# Side-chain swaps in a nanobody against a Wolbachia RelE/ParE family toxin

The target is a type II toxin-antitoxin system RelE/ParE family toxin from Wolbachia.

Target sequence: MKKSGEKSYLVRCDRRVLKKHIPALPARIRPIIVDFIDNDLAIDPLSAGKKLHGEFEGYRRAGINTYRIIYSVDTAERTVDVVSAKHRQGVYKQSLKKTKKR

Starting nanobody, numbered sequentially along the chain: QVQLQESGGGLVQPGGSLRLSCAASGRIFSNDLMSWFRQAPGKEREFVATAYGSGTRTFYADSVQGRFTVSRDNAKNTVYLQMNSLKPEDTAVYYCAIEKAISDYGAVTYWGQGTQVTVSS

Modelled complex:
Amino acid sequence: MKKSGEKSYLVRCDRRVLKKHIPALPARIRPIIVDFIDNDLAIDPLSAGKKLHGEFEGYRRAGINTYRIIYSVDTAERTVDVVSAKHRQGVYKQSLKKTKKR
Amino acid sequence: QVQLQESGGGLVQPGGSLRLSCAASGRIFSNDLMSWFRQAPGKEREFVATAYGSGTRTFYADSVQGRFTVSRDNAKNTVYLQMNSLKPEDTAVYYCAIEKAISDYGAVTYWGQGTQVTVSS
Repeated sequence: MKKSGEKSYLVRCDRRVLKKHIPALPARIRPIIVDFIDNDLAIDPLSAGKKLHGEFEGYRRAGINTYRIIYSVDTAERTVDVVSAKHRQGVYKQSLKKTKKR
Repeated sequence: QVQLQESGGGLVQPGGSLRLSCAASGRIFSNDLMSWFRQAPGKEREFVATAYGSGTRTFYADSVQGRFTVSRDNAKNTVYLQMNSLKPEDTAVYYCAIEKAISDYGAVTYWGQGTQVTVSS
């Protein structure tokens, strides 16, 4: 195991995630998701979730309970972009084209 | 599949302490929530505490914050609940739960059988 506990990635959230998705989370789950985004994704985003394929190519998915976090990782720039954090039923219906930056 | 076995319940006086343990069989990942719930007679089951990640991240119900400590030993697949400053209103059956995300579209919660905690003088 590499040095665990050190944040080496800058985590950024889409405005919709900050203003819509996170506030809509249930009170028990919200702090857990926020902590995952601020810590797990900043420390080791490649291990935190799995790669997605098809129309979500370039994104990764992590799950907590019935909720899913969709994000991309730039290992060269050491950044993580969180594009969704909501209930599993709705997370794959969002268009990600506008939030995907290359 | 996950099976859960709680231990450590019992009778204790107000102000006393108990330590509950819950050993899980099966594969537990760091993003699985290892949680404690409790149910008093005639009441609905309520959340008590959750540990997740490497075992250092914890969350508590307001009613137990500062008195209870949840911890997680990932090497042993075990979650603990240290209960201090116990009050009669803490009397309940305490249940261990593992809350897993099991696919893109699935989730499941596994429950233990429960262990009785009674706080009475």

All structures and binding effects described here come from computation, not from experiment.

1. Lys100→Arg, in the nanobody's CDR3, is predicted to boost binding. The lysine only grazes target Asn65, and the arginine has no lasting contact with the target. Nearby, binder Ala107 comes to rest against target Asn65, while binder Asp104 leaves target Tyr92. These contacts do not clearly explain the gain, which may be an indirect effect on the loop. The swap enters the running best.

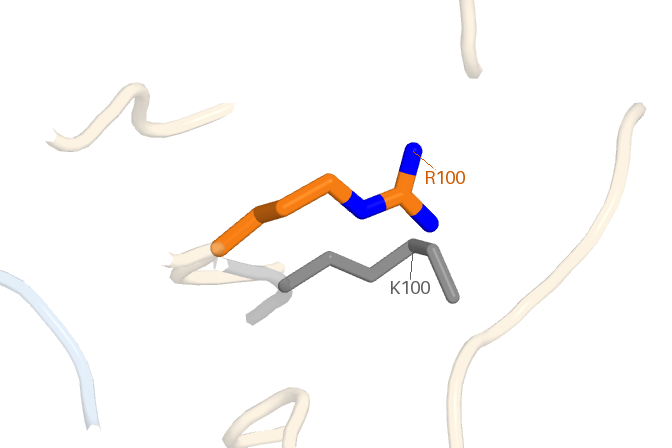
Lys100→Arg, with no target residue close enough to draw; in the close-ups, old side chains are gray, new ones orange and target residues blue. Dashes in these pictures mark polar contacts in a single prediction; the text counts only contacts that most of the models share.

2. Asn31→Thr, in CDR1, is predicted to diminish binding sharply. The asparagine hydrogen-bonds to the backbone of target Gly63, in a strand, whereas threonine only brushes Gly63 and Ile64. Threonine is also polar, but it branches close to the backbone and may lack the reach and shape to fit here. Asn31 stays.

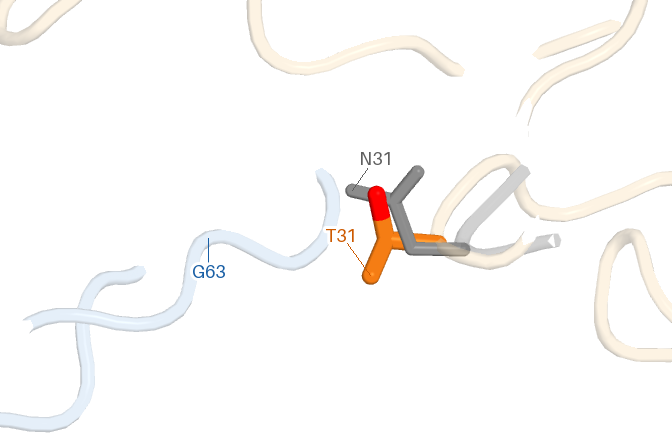
Asn31→Thr, shown with target Gly63.

3. With Tyr52→Arg, in CDR2, predicted binding is improved. The tyrosine lies against target Ile32 and hydrogen-bonds to its backbone and to target Asp35. Arginine lies along Ile32 and Phe36 of the same helix and forms salt bridges with Asp35 and Asp40, while binder Asn31 gains contact with target Ile64. A long side chain with a positive tip probably suits this surface, where nonpolar residues sit beside acidic ones. Arg52 joins the running best.

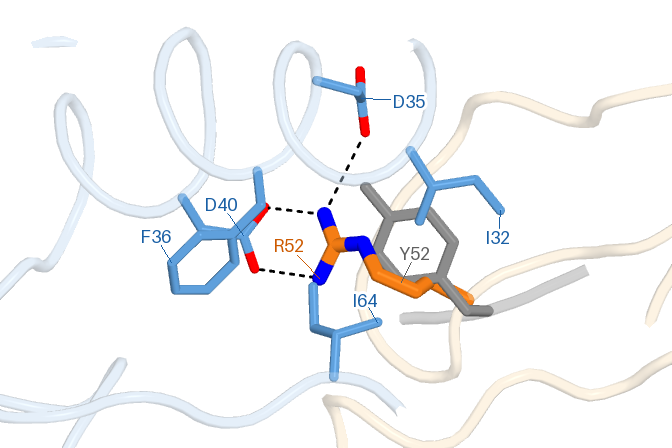
Tyr52→Arg, shown with target Ile32, Asp35, Phe36, Asp40 and Ile64.

4. Leu33→Gln, in CDR1, is predicted to be very harmful. Leucine nestles against target Ile32 and Ile64, linking the helix and the strand. With glutamine, the complex can no longer be modelled reliably, so there are no new contacts to read. A polar amide is probably a poor substitute for leucine's close, oily fit against the isoleucines. The swap is dropped.

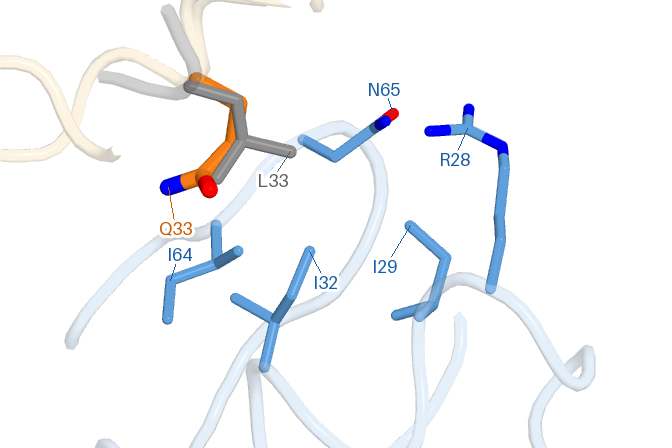
Leu33→Gln, shown with target Arg28, Ile29, Ile32, Ile64 and Asn65.

5. Arg57→Asn/Ala101→Gln, in CDR2 and CDR3, is predicted to be strongly deleterious. In the running best, Arg57 leans on target Asp35 and forms a salt bridge with it, while the small Ala101 sits against target Gly63. The variant has no dependable placement on the target. Losing the charge or crowding the strand could each be responsible, and this step cannot separate them. Neither swap is kept.

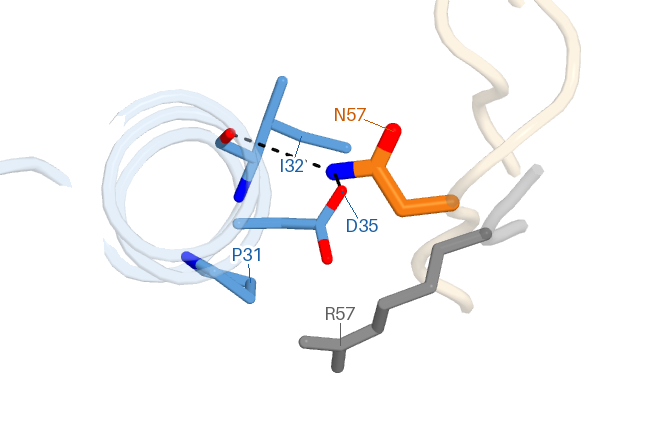
Arg57→Asn, shown with target Pro31, Ile32 and Asp35.

6. Gly106→Glu, in CDR3, leaves predicted binding essentially unchanged. Both residues hydrogen-bond to target Arg68 through their own backbone, which needs no particular side chain. The new carboxylate forms no salt bridge despite the arginines nearby, and binder Asp104 loses its packing against target Arg61. Placing an opposite charge in the neighborhood does not guarantee an ion pair. The running best keeps Gly106.

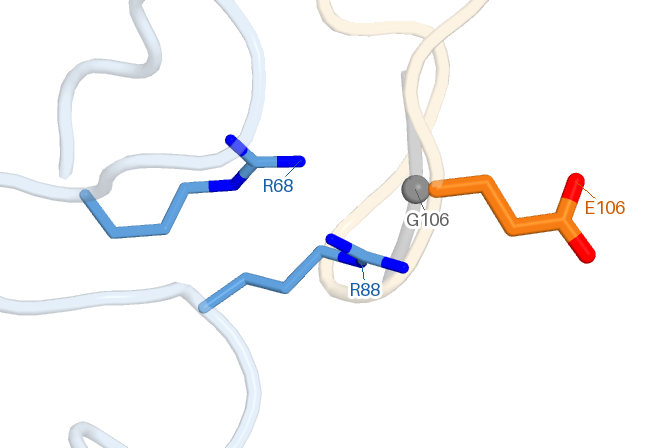
Gly106→Glu, shown with target Arg68 and Arg88.

7. Predicted binding is reduced by Thr50→Leu/Tyr105→Met, in CDR2 and CDR3. Leu50 touches target Ile32 as the threonine does, and Met105 preserves the tyrosine's backbone hydrogen bond to target Arg88. Binder Ser103 gains a backbone hydrogen bond to target Arg61, while binder Asp104 stops packing against that residue. So little changes that the contacts do not explain the decline, and neither swap can be singled out. Both are discarded.

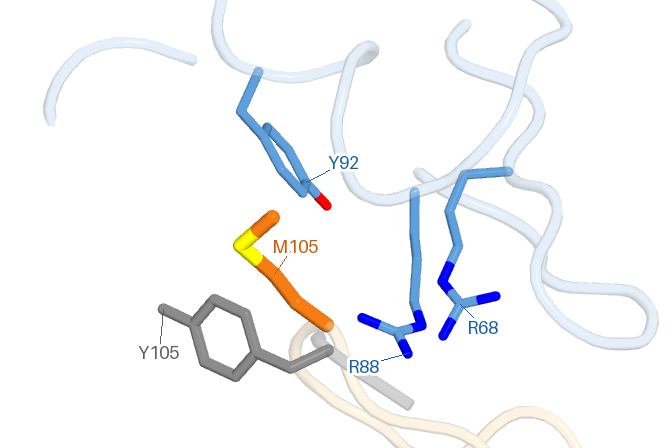
Tyr105→Met, shown with target Arg68, Arg88 and Tyr92.

8. Asn31→Thr/Phe59→Gly, in CDR1 and CDR2, is predicted to diminish binding greatly. Thr31 touches target Phe36 as well as the Ile64 that asparagine contacts. The Phe59 ring covers target Pro31, Ile32 and Asp35, but glycine only skims Ile32. Elsewhere, binder Leu33 picks up target Asn65 and binder Ala107 loses target Thr66. Uncovering the helix is plausibly costly, but Thr31 alone was already predicted to be very harmful in step 2, so the glycine's share is unknown. The running best is unaltered.

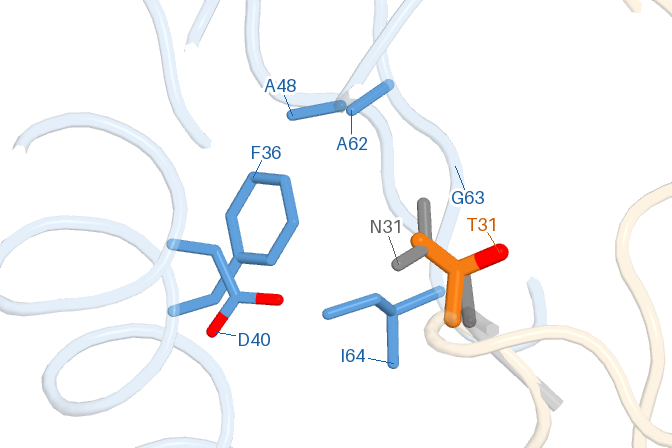
Asn31→Thr, shown with target Phe36, Asp40, Ala48, Ala62, Gly63 and Ile64.

9. Arg57→Asn, this time alone, is predicted to be highly deleterious. The arginine's packing and salt bridge with target Asp35 give way to a complex too uncertain to interpret. Asparagine is shorter and uncharged, which suggests that this CDR2 position needs reach, positive charge or both. This swap is enough to account for step 5, leaving the effect of Gln101 unresolved. Arg57 remains.

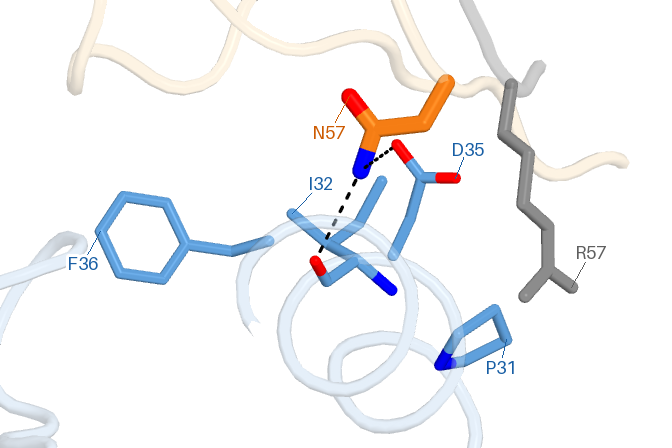
Arg57→Asn, shown with target Pro31, Ile32, Asp35 and Phe36.

10. Arg52→His is predicted to be harmful. Where arginine lies along target Ile32 and Phe36 and pairs with Asp35 and Asp40, histidine makes only glancing contact with Phe36 and Asp40. Binder Asn31 also loses its contact with target Ile64. Histidine is shorter and mostly uncharged at neutral pH, so it probably cannot stand in for arginine against these acids. The running best retains Arg52.

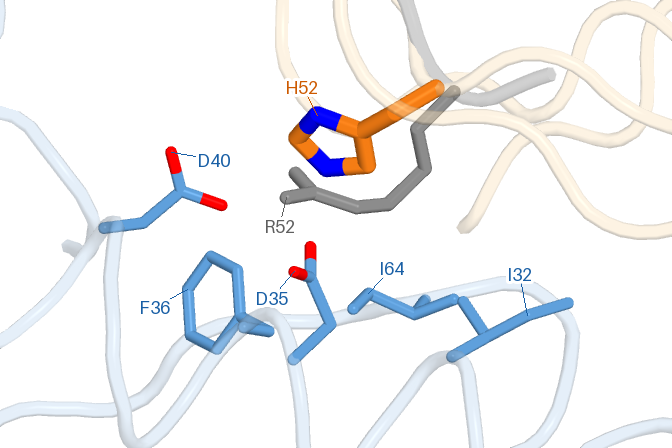
Arg52→His, shown with target Ile32, Asp35, Phe36, Asp40 and Ile64.

11. With Leu33→Phe, predicted binding is greatly reduced. Leucine's fit against target Ile32 and Ile64 is replaced by no trustworthy binding arrangement. Because phenylalanine is also hydrophobic, the result suggests that size and shape matter along with oiliness: a broad, rigid ring may not fit the space that leucine fills. The swap is set aside.

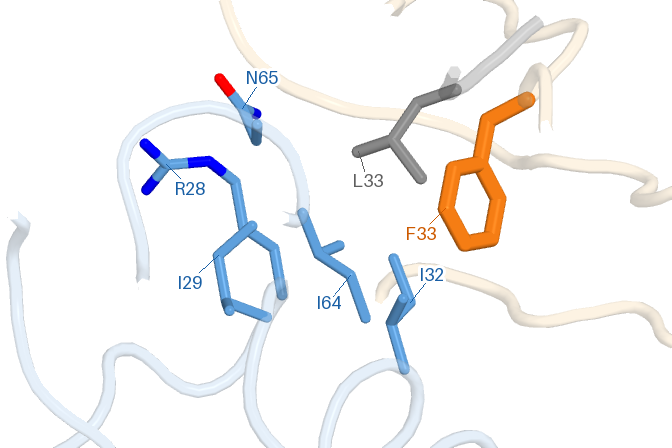
Leu33→Phe, shown with target Arg28, Ile29, Ile32, Ile64 and Asn65.

12. Leu33→Glu is predicted to diminish binding severely. The leucine again gives up its place against target Ile32 and Ile64, and the variant's position on the target is unresolved. Burying a carboxylate against hydrocarbon is costly because it sheds water without gaining a partner. Together with the glutamine and phenylalanine results, this points to a need for a medium-sized aliphatic side chain. Leu33 stays.

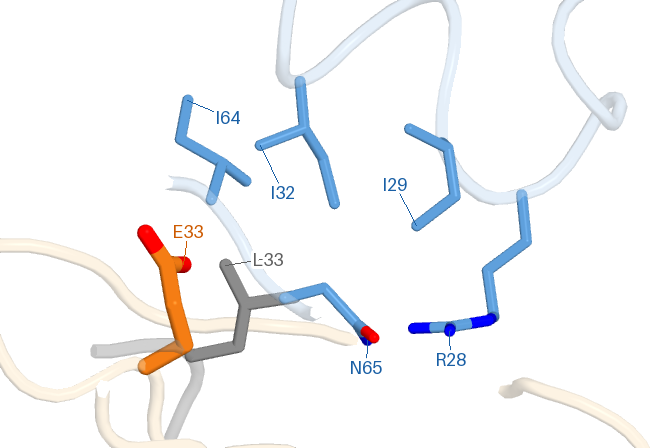
Leu33→Glu, shown with target Arg28, Ile29, Ile32, Ile64 and Asn65.

13. Ala101→Ser, in CDR3, is predicted to be neutral. Alanine touches target Gly63, while serine touches Gly63, Ile64 and Asn65 and adds a hydrogen bond to target Arg68. The extra contacts bring no clear predicted gain, perhaps because the hydroxyl merely trades a bond with water for a bond with the target. Ala101 is carried forward.

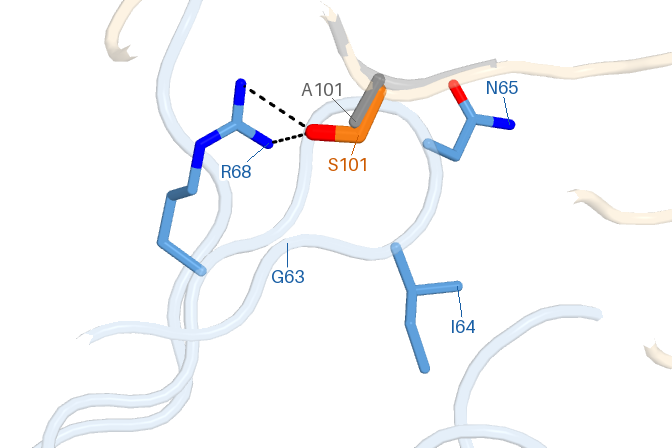
Ala101→Ser, with the old binder laid onto the new pose, shown with target Gly63, Ile64, Asn65 and Arg68.

14. Phe59→Tyr/Ile102→Gly, in CDR2 and CDR3, is predicted to be beneficial. Tyrosine keeps the ring against target Pro31, Ile32 and Asp35 and adds a hydrogen bond to Asp35. Position 102 only grazes target Arg68, before and after. Binder Ala101 gains a backbone hydrogen bond to Arg68, while binder Gly106 loses its own. Binder Tyr105 also loses its backbone bond to target Arg88, and binder Thr50 leaves target Ile32. The added hydroxyl may help, as may a more flexible CDR3, but neither swap is tested alone. Both enter the running best.

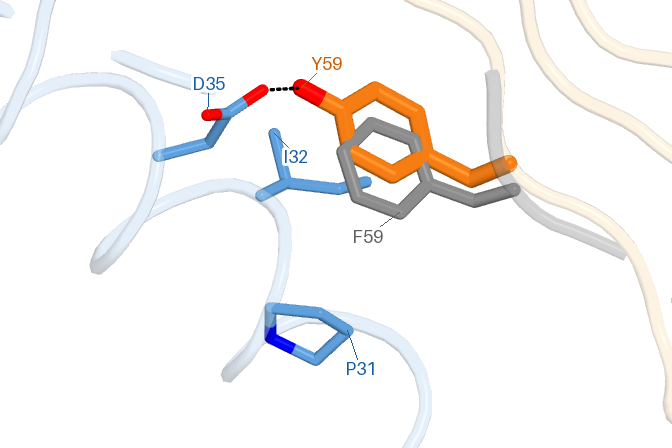
Phe59→Tyr, shown with target Pro31, Ile32 and Asp35.

15. Gly106→Thr is predicted to be harmless, though no better than glycine. In the running best this glycine now has no persistent target contact, and threonine merely brushes target Arg68. As with glutamate in step 6, the position seems tolerant. Binder Asn31 loses its hydrogen bond to the backbone of target Gly63 at no clear predicted cost, so that bond alone may not explain step 2. Gly106 is retained.

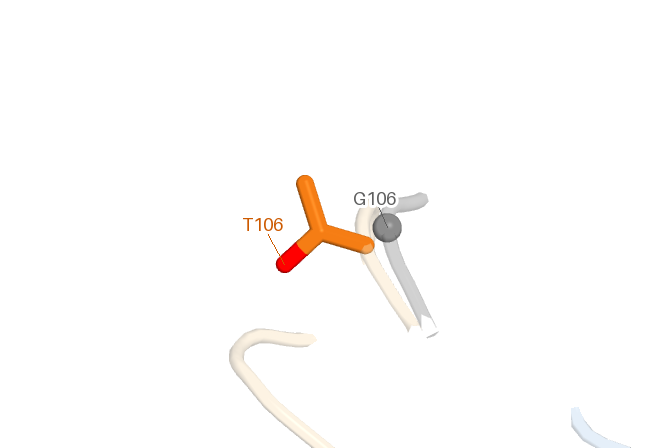
Gly106→Thr, with no target residue close enough to draw.

16. Arg52→Asn is predicted to be very deleterious. In the running best, the arginine rests on target Phe36 and forms a salt bridge with target Asp40. With asparagine, no credible complex emerges. Tyrosine, histidine and asparagine all fare worse than arginine here, consistent with a preference for length combined with positive charge. The swap is not adopted.

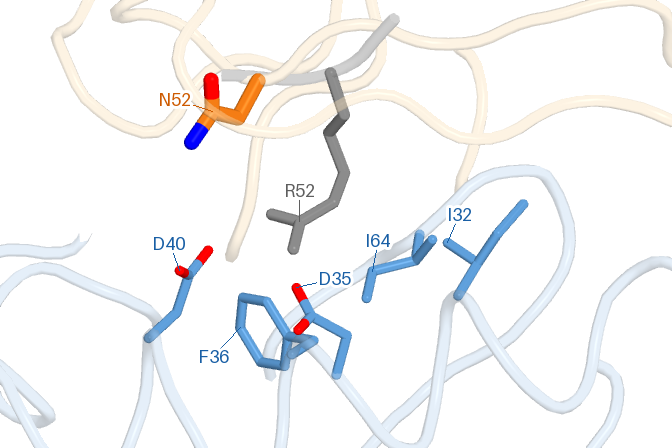
Arg52→Asn, shown with target Ile32, Asp35, Phe36, Asp40 and Ile64.

17. After Thr56→Leu, in CDR2, predicted binding is about unchanged. Neither residue holds a contact with the target. Although the position is next to binder Arg57, the added hydrophobic surface apparently has nothing to settle against. The running best keeps Thr56.

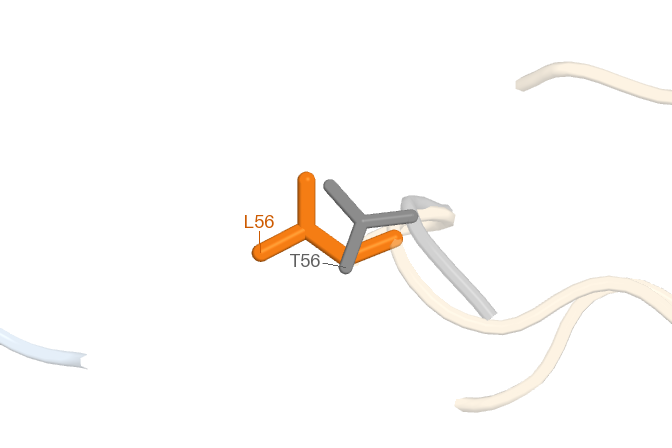
Thr56→Leu, with no target residue close enough to draw.

The best design overall is the one from step 14, carrying Lys100→Arg/Tyr52→Arg/Phe59→Tyr/Ile102→Gly. It is predicted to bind far better than the starting nanobody, and its interface is modelled with confidence.

Final nanobody: QVQLQESGGGLVQPGGSLRLSCAASGRIFSNDLMSWFRQAPGKEREFVATARGSGTRTYYADSVQGRFTVSRDNAKNTVYLQMNSLKPEDTAVYYCAIERAGSDYGAVTYWGQGTQVTVSS

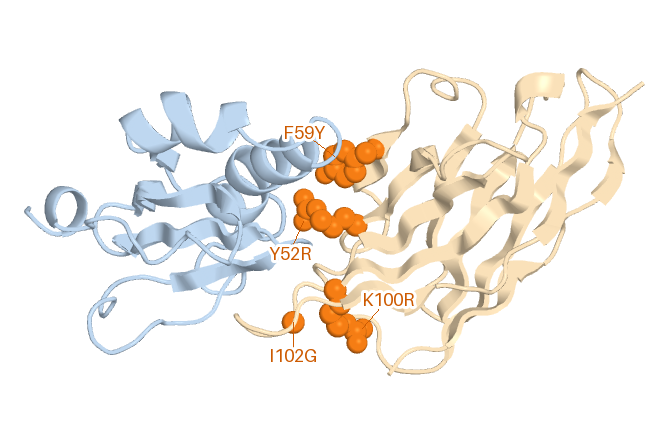
The whole final complex, with the target pale blue, the binder pale orange and the side chains that differ from the start as orange spheres.

The predictions favor a binder that meets the acidic residues of the target's helix with long, positive side chains. Binder Arg52 lies on target Phe36 and pairs with Asp40, while binder Arg57 touches target Asn39 and pairs with Asp35. Beside them, an aromatic ring at binder position 59 covers target Pro31, Ile32 and Asp35, with tyrosine adding a hydrogen bond. Between helix and strand, the predictions favor binder Leu33 against target Ile32 and Ile64, and binder Asn31 beside target Gly63 and Ile64.

Around this core, binder Glu99 and Asp104 pair with target Arg28 and Arg61, and binder Phe47 and Ala107 touch target Arg28 and Thr66, although these positions are never swapped. A small residue, alanine or serine, suits binder position 101. Arg100 is favored without a direct contact, and Gly102 comes only as part of a pair.

The predictions argue against shorter, uncharged residues at binder positions 52 and 57, polar, charged or aromatic replacements for Leu33, threonine at 31, and the Leu50/Met105 combination. The side chains tried at binder positions 56 and 106 offer no predicted advantage.